# Substitutions in a minibinder against a Streptomyces YbaB/EbfC protein

Our target is a YbaB/EbfC DNA-binding family protein from Streptomyces.

Target sequence: MTTPYDDEIDDLLRDYQDQRARLGDLQRSINEVAVTVTASRQVVRVTVGPQGQLLSVEFPTGAYRRLTPAELAEVLMTTFGQARDEAIAEVASMVAGGLPEGLDAEELLRGKADLTGILPEDPRMPATVRSYVETGRPARAEDSHDE

Starting binder: SLLALLARRPPEEIIEELFRMLREAVDGPDGSMSDDDIRDQIELIRFMIKNPVTYFVIYYFLNQ

Modelled complex:
Amino acid sequence: MTTPYDDEIDDLLRDYQDQRARLGDLQRSINEVAVTVTASRQVVRVTVGPQGQLLSVEFPTGAYRRLTPAELAEVLMTTFGQARDEAIAEVASMVAGGLPEGLDAEELLRGKADLTGILPEDPRMPATVRSYVETGRPARAEDSHDE
Amino acid sequence: SLLALLARRPPEEIIEELFRMLREAVDGPDGSMSDDDIRDQIELIRFMIKNPVTYFVIYYFLNQ
């Protein structure tokens, strides 16, 4: 005998599974992002991934030999910053269409977005769900058989 | 909070656990969860699956 909720839950699960498949495609596309920036006169070349992580540093020519270690470090850090900014912009353009109106993709990716308007402060939920949300632990069966 | 959990867990893990808990509540004995509680959980899941890209970005880019 089906409960009054079975069809609604099945529809909701089907909707979730469709969304999960589309999110998987987006995630794979994001994982392929690699932004390469080459400094002036090819002193250094930096490649950065979608989370701003450094993937590689290259010295395409011998030009780096004309710099002191401090000067080379400065050019490297500047080049890395440029590559990171471009990688964030590329990922932002990929996710922007999936975000609610008023939420800036670049601000979200940099941790600067105000998320309180996106999530209810105190959403309605059953006590067991609230416990999971607050603790991060799934419900478990009680086994108090002793003493 | 929900935001703190979203920052620490993949959104699919959270949503699928909510589905599991909902199924247990619906299939369990009468009195394990009220109809109001079941409705509240359904609407929470519906709300969460409405913005999957937002939750993915929260977890993928803000985790640690």

The structures we discuss are models, and every effect on binding is a prediction that no experiment has tested.

## Phenylalanine 19 to leucine, tyrosine 60 to asparagine, phenylalanine 61 to tyrosine

With these three substitutions, the binder is more likely to bind, by the model. In its second helix, Leu19 covers the same target residues as the phenylalanine: Leu12, Leu13 and Tyr16. In the third helix, Asn60 gives up the tyrosine's packing and hydrogen bonds around target Ile30, Asn31 and Gln51. Next door, Tyr61 loses target Val91 but hydrogen-bonds to the backbone of target Pro50.

That bond may help, although we cannot separate the three effects. This variant becomes the parent, the best design so far, on which we build and against which we compare.

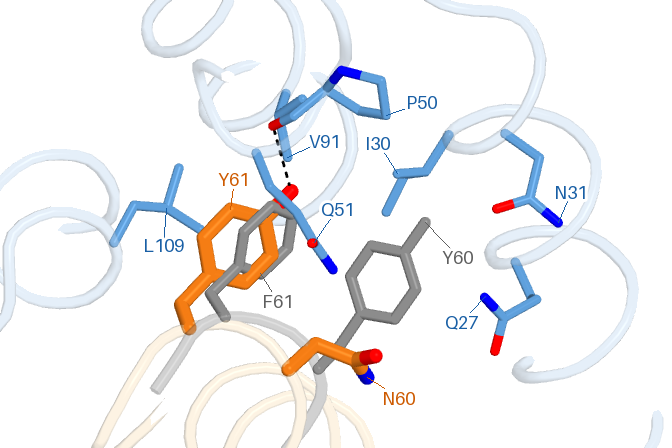
Tyrosine 60 to asparagine and phenylalanine 61 to tyrosine near target Asn31, Pro50 and Gln51, with old side chains gray, new ones orange and target residues blue. Here and below, any dashes link polar atoms that lie close in one sampled model; only those that persist from model to model count as bonds in the text.

## Isoleucine 14 to methionine, valine 57 to aspartate

This pair is predicted to weaken binding greatly. Binder position 14 only grazes target Tyr132 with either side chain. Val57, however, sits against target Val95, Leu108 and Leu109, and aspartate holds no stable contact there. The binder shifts, and its first helix leaves target Tyr132 and Val133. The likely cause is the cost of putting a charge into a hydrophobic patch. We keep the parent.

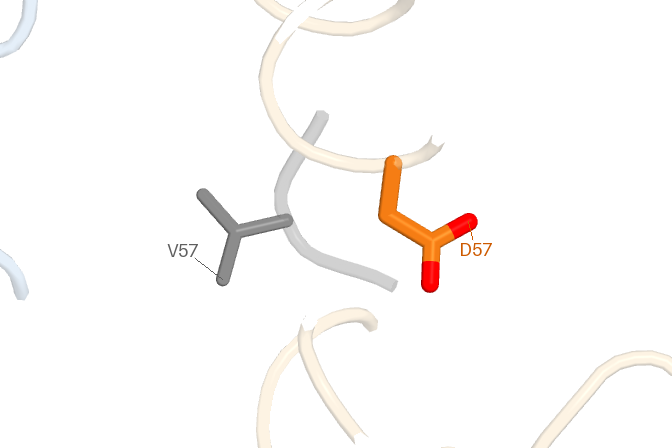
Valine 57 to aspartate, with the old binder laid onto the new pose and no target residue near enough to draw.

## Aspartate 36 to glutamate, phenylalanine 47 to methionine

Computed binding hardly moves with these two. Neither acid at binder position 36 engages the target steadily. Phe47 rests on target Leu119 and Pro120, while methionine retains only Pro120, so the ring's extra reach seems dispensable here. Neither substitution is carried forward.

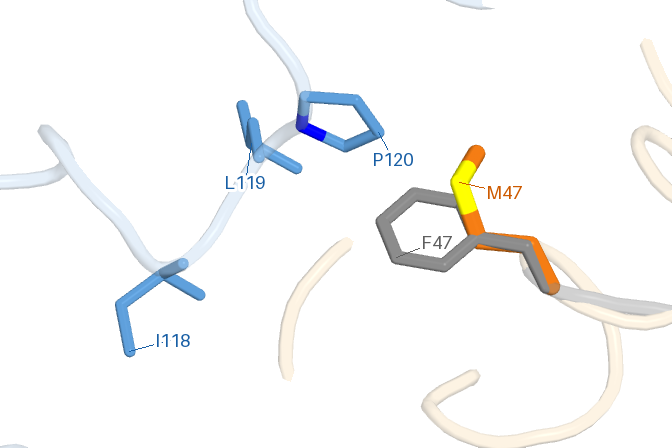
Phenylalanine 47 to methionine beside target Ile118, Leu119 and Pro120.

## Glutamate 16 to methionine, glutamine 41 to glycine

Here we expect a large reduction in affinity. The binder's Glu16 hydrogen-bonds to target Tyr16 and forms a salt bridge with target Arg20. Methionine lies against Leu13 and Tyr16 but replaces neither polar interaction. Meanwhile, glycine removes the side chain with which Gln41 meets target Pro126 and Val129, and may loosen the third helix. Either loss could matter, and we discard both substitutions.

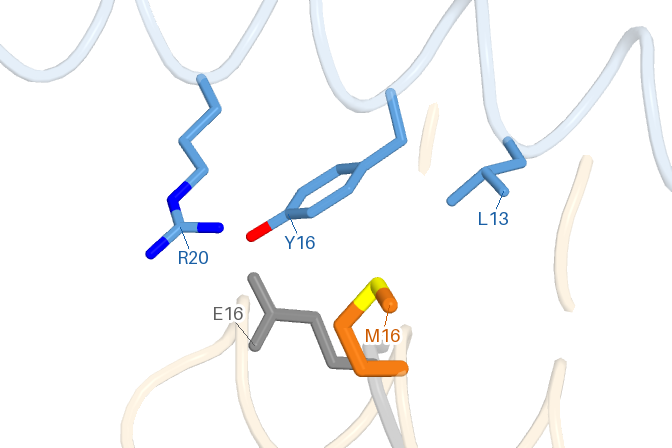
Glutamate 16 to methionine among target Leu13, Tyr16 and Arg20.

## Glutamate 43 to arginine, valine 53 to tryptophan

This variant is less likely to bind, by the model. Reversing the charge at binder position 43 trades one like-charged neighbor, target Glu8, for another, target Arg124. Trp53 keeps the valine's contacts with target Leu26 and Gly98 and gains Leu23, but loses Val95 and Leu99. The large ring may fit poorly where valine nestles, though the arginine could also contribute. The parent stays.

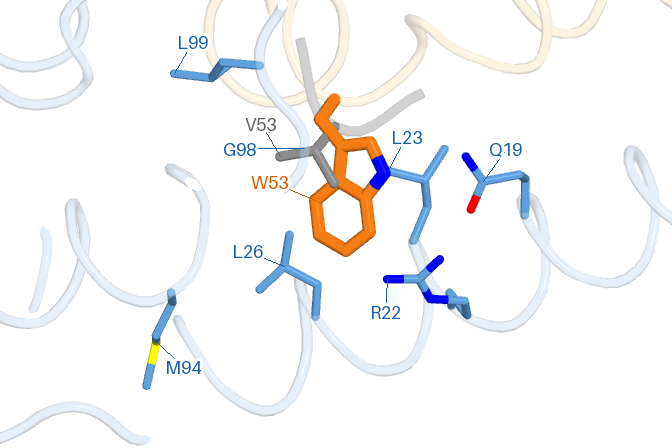
Valine 53 to tryptophan near target Leu23, Leu26, Gly98 and Leu99.

## Leucine 6 to alanine

Shortening this side chain in the binder's first helix is expected to enhance affinity. Leu6 touches target Leu119, whereas alanine has no lasting target contact. Elsewhere on the binder, Thr54 takes up contact with Leu119 as Tyr55 lets go. The smaller residue may let the helices settle differently, but the contacts alone do not explain the gain. Ala6 joins the parent.

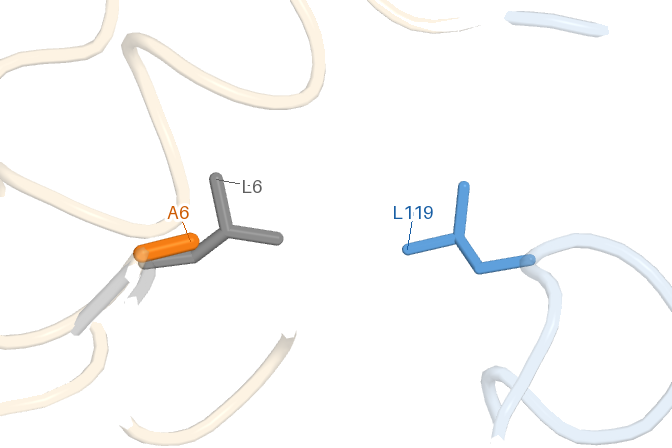
Leucine 6 to alanine next to target Leu119.

## Glutamate 12 to alanine, isoleucine 14 to leucine, glutamate 16 to proline

Computed binding goes down sharply with this trio. Leu14 gains packing against target Tyr132, but Ala12 loses the packing and backbone hydrogen bond that Glu12 makes with target Tyr16. Pro16 still touches that tyrosine, without the glutamate's hydrogen bond or its salt bridge to target Arg20, and proline can also distort a helix.

Both variants that remove Glu16 so far fare badly, which suggests its polar contacts matter, although neither changes it alone. We keep the parent.

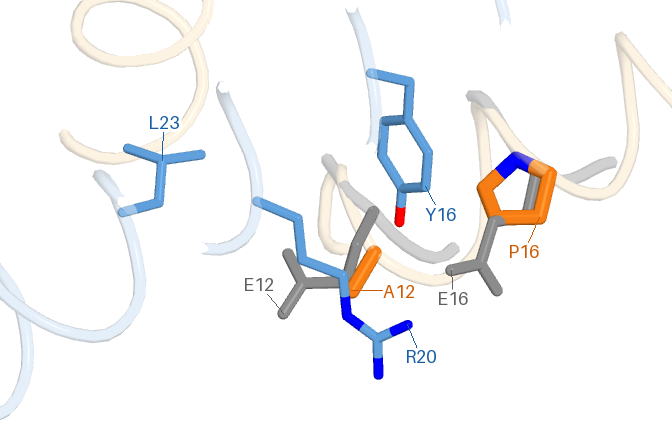
Glutamate 12 to alanine and glutamate 16 to proline near target Tyr16, Arg20 and Leu23.

## Phenylalanine 47 to methionine

Made alone, on the parent that now carries Ala6, this substitution leaves predicted binding essentially unchanged. Once again methionine holds target Pro120 and releases Leu119, while the binder's Ile58 picks up target Leu115. A flexible hydrophobic chain apparently serves about as well as the ring, and Phe47 remains.

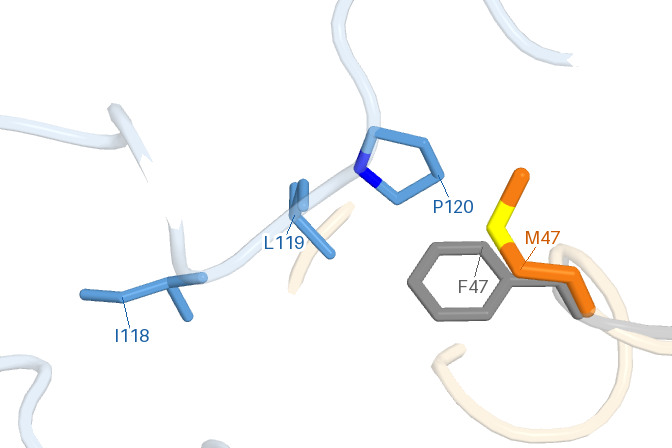
Phenylalanine 47 to methionine alongside the target loop bearing Ile118, Leu119 and Pro120.

## Serine 1 to asparagine, aspartate 37 to tryptophan, asparagine 60 to leucine

Together, these are predicted to weaken binding substantially. Binder positions 1 and 60 go from glancing contacts to no steady ones. Asp37 lies against target Pro126, which the much larger tryptophan only brushes. Farther away, the binder's Leu5 and Leu18 lose target Tyr132, and its Glu17 loses Pro138. A disturbed fit around Tyr132 may be responsible, but we cannot trace it to one substitution. None is kept.

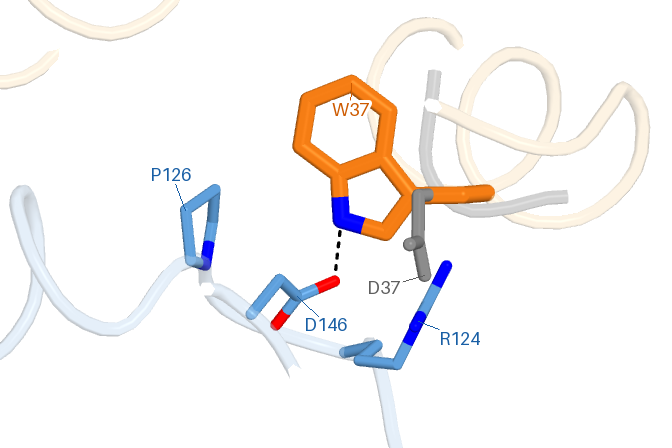
Aspartate 37 to tryptophan near target Arg124, Pro126 and Asp146.

## Phenylalanine 56 to tyrosine

Adding a hydroxyl to this ring in the third helix makes no clear difference to expected affinity. Both side chains sit against target Leu23, Gln27 and Ile30, and the hydroxyl makes no new hydrogen bond to the target. The ring seems to do the work, and we stay with Phe56.

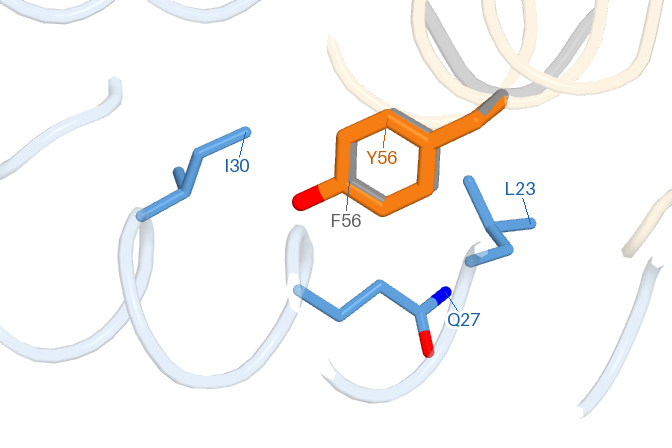
Phenylalanine 56 to tyrosine against target Leu23, Gln27 and Ile30.

## Glutamate 17 to histidine, asparagine 51 to glutamate

By the model, this variant is about as likely to bind as the parent. His17 preserves the glutamate's contacts with target Tyr132 and Pro138, suggesting that a negative charge is not essential there. Glu51 presses more closely on target Pro100, while the binder's Met21 loses target Tyr132. The parent is retained.

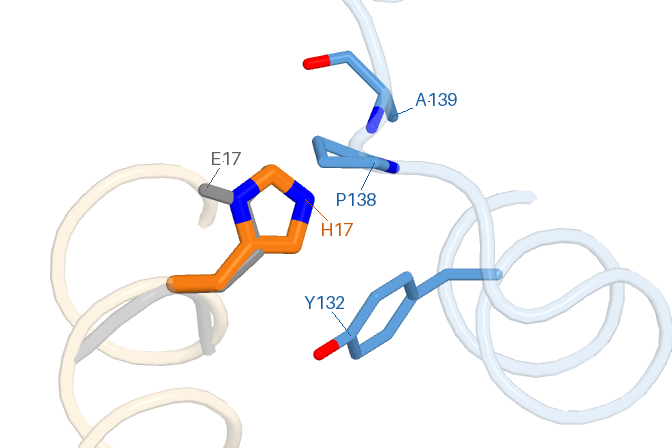
Glutamate 17 to histidine beside target Tyr132, Pro138 and Ala139.

## Isoleucine 38 to lysine

Computed binding holds steady with this substitution in the third helix. Both residues lean on target Tyr5. Lysine's hydrocarbon stem can probably stand in for isoleucine while its charged tip reaches water, so a charge need not spoil packing at this position. We keep Ile38.

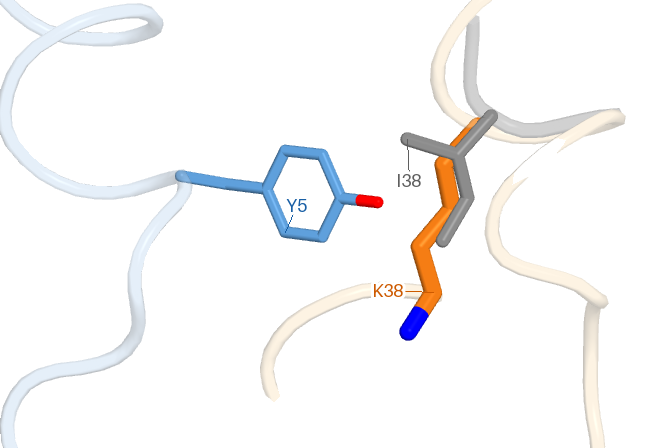
Isoleucine 38 to lysine next to target Tyr5.

## Leucine 5 to methionine

This exchange is predicted to neither strengthen nor weaken binding appreciably. From the binder's first helix, methionine reaches target Tyr132 and Val133 just as leucine does. The patch appears to accept either of these similarly sized hydrophobic residues, and Leu5 stays.

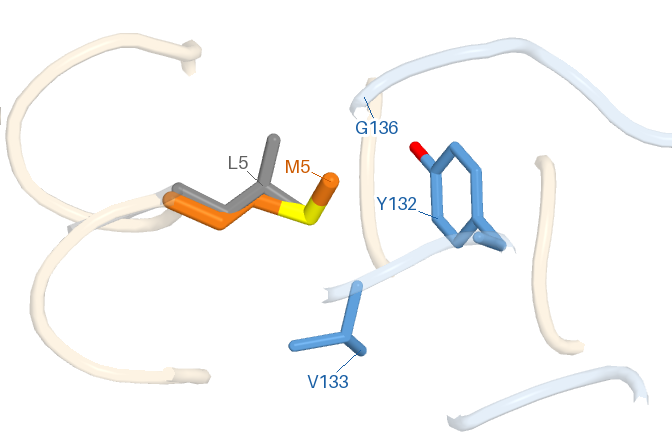
Leucine 5 to methionine near target Tyr132, Val133 and Gly136.

## Leucine 5 to asparagine, arginine 20 to tyrosine

These substitutions are expected to reduce affinity severely. The short, polar Asn5 loses both target Tyr132 and Val133. Binder position 20, which only skims target Ala139 as arginine, meets target Arg140 as tyrosine. Contacts also rearrange elsewhere, with the binder's Leu3 leaving target Leu115 and its Phe47 leaving Leu119. Since methionine is tolerated at position 5, lost hydrophobic packing is a plausible cause, though Tyr20 may share responsibility. We drop both.

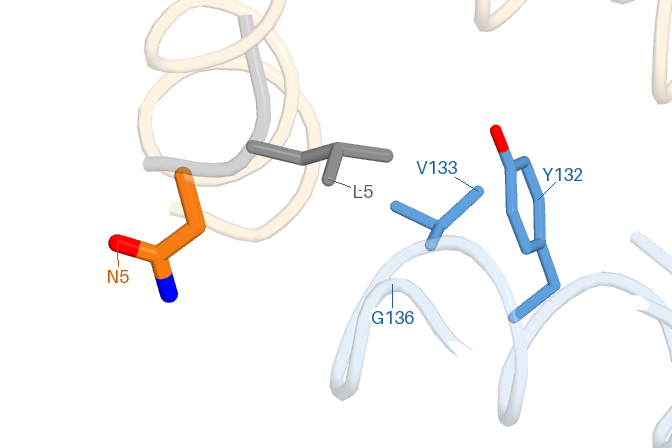
Leucine 5 to asparagine near target Tyr132, Val133 and Gly136.

## Isoleucine 14 to alanine, phenylalanine 47 to tryptophan

With this pair, computed binding goes down. The local contacts say little about why: position 14 still grazes target Tyr132, and Trp47 still covers target Leu119 and Pro120. Elsewhere, the binder's Leu2 and Leu3 move onto Leu119, and its Glu12 loses the backbone hydrogen bond to target Tyr16. The bulkier ring may displace its neighbors, or alanine may leave a gap within the binder. The parent stands.

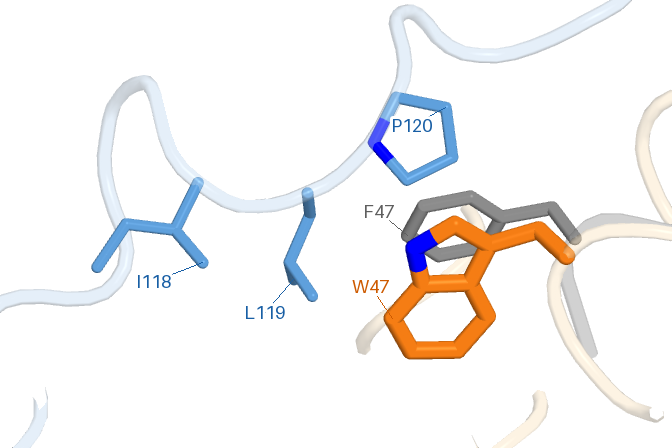
Phenylalanine 47 to tryptophan beside target Ile118, Leu119 and Pro120.

## Leucine 5 to glutamine, leucine 62 to phenylalanine

The model makes this variant less likely to bind. Gln5 retains target Val133 but loses Tyr132. Near the binder's C-terminus, Phe62 settles against target Leu108, Gly111 and Leu115, where leucine makes only light contact. That added packing does not bring a net gain. The result fits a preference for hydrophobic residues at position 5, without isolating it, and we keep neither substitution.

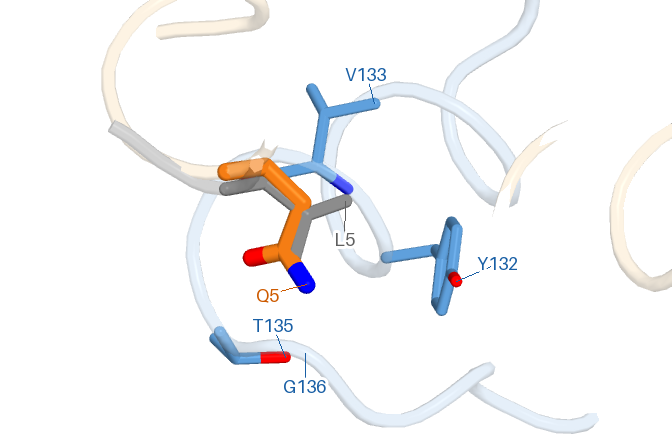
Leucine 5 to glutamine near target Tyr132, Val133, Thr135 and Gly136.

## Proline 52 to isoleucine, threonine 54 to valine

These two substitutions in the third helix are predicted to strengthen binding. Ile52 keeps the proline's contact with target Gln19 and extends to Leu23. Val54, which has a methyl in place of threonine's hydroxyl, holds target Leu119 and adds Pro100 and Leu103. Between them, the binder's Val53 regains target Leu99.

Better hydrophobic matching is a reasonable explanation, and removing proline may also steady the helix. We cannot divide the credit, and both enter the parent.

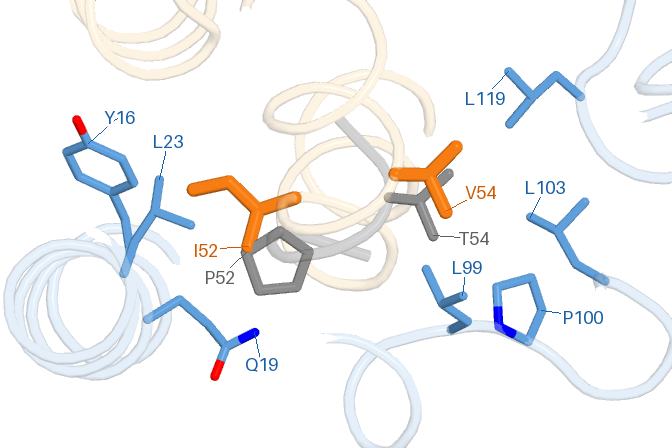
Proline 52 to isoleucine and threonine 54 to valine among target Gln19, Leu23, Pro100, Leu103 and Leu119.

## Serine 1 to valine, phenylalanine 47 to tryptophan, valine 57 to leucine

This combination is expected to reduce affinity. Val1 gains packing against target Val133 and Glu134. Trp47 keeps target Leu119 and Pro120, and Leu57 keeps Val95, Leu108 and Leu109, but the binder's Val53 loses target Leu99. The contacts offer little explanation, though crowding is possible. Trp47 appears in two variants with weaker predicted binding, never alone, so it remains only a suspect. The parent is unchanged.

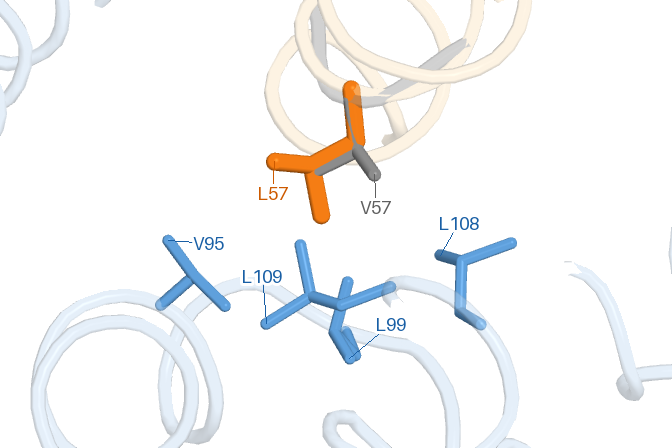
Valine 57 to leucine among target Val95, Leu99, Leu108 and Leu109.

## What this target wants from a binder

The best design carries Ala6, Leu19, Ile52, Val54, Asn60 and Tyr61. It is predicted to bind far more strongly than the starting design, and its interface is modeled with confidence.

Final binder: SLLALAARRPPEEIIEELLRMLREAVDGPDGSMSDDDIRDQIELIRFMIKNIVVYFVIYNYLNQ

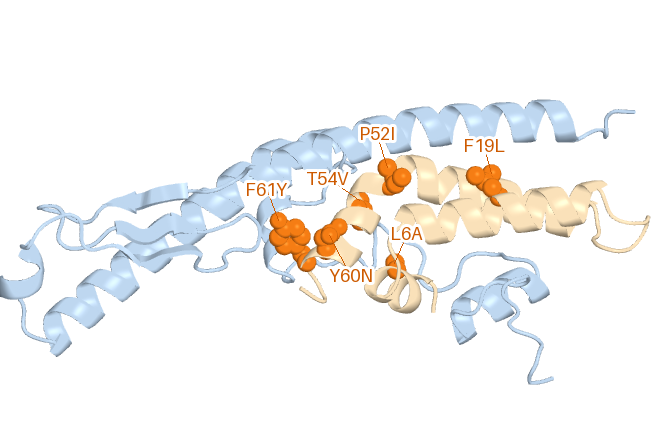
The whole final complex, with the target pale blue, the binder pale orange and side chains that differ from the start as orange spheres.

The predictions favor a hydrophobic stretch along the binder's third helix. Ile52 and a ring at position 56 meet target Leu23, while compact valines at 53, 54 and 57 fit among target Val95, Leu99, Leu103, Leu108 and Leu109. Phenylalanine or methionine at 47 rests on target Pro120. In the first helix, they favor leucine or methionine at 5, against target Tyr132 and Val133, and alanine over leucine at 6. In the second, Leu19 covers target Leu12, Leu13 and Tyr16.

Among polar contacts, the predictions favor keeping Glu16, paired with target Tyr16 and Arg20, and Gln41 beside target Pro126 and Val129. Tyr61 supplies a hydrogen bond to the backbone of target Pro50. Binder positions 17 and 38 tolerate a change of charge.

The models lean against aspartate at 57, polar residues at 5, methionine or proline at 16, glycine at 41, and tryptophan at 37, 47 or 53. Each of these warnings comes from variants with several substitutions, so treat it as an inference. Throughout, the predictions favor side chains that fit their patch in size and chemistry, and added contacts alone are no guarantee.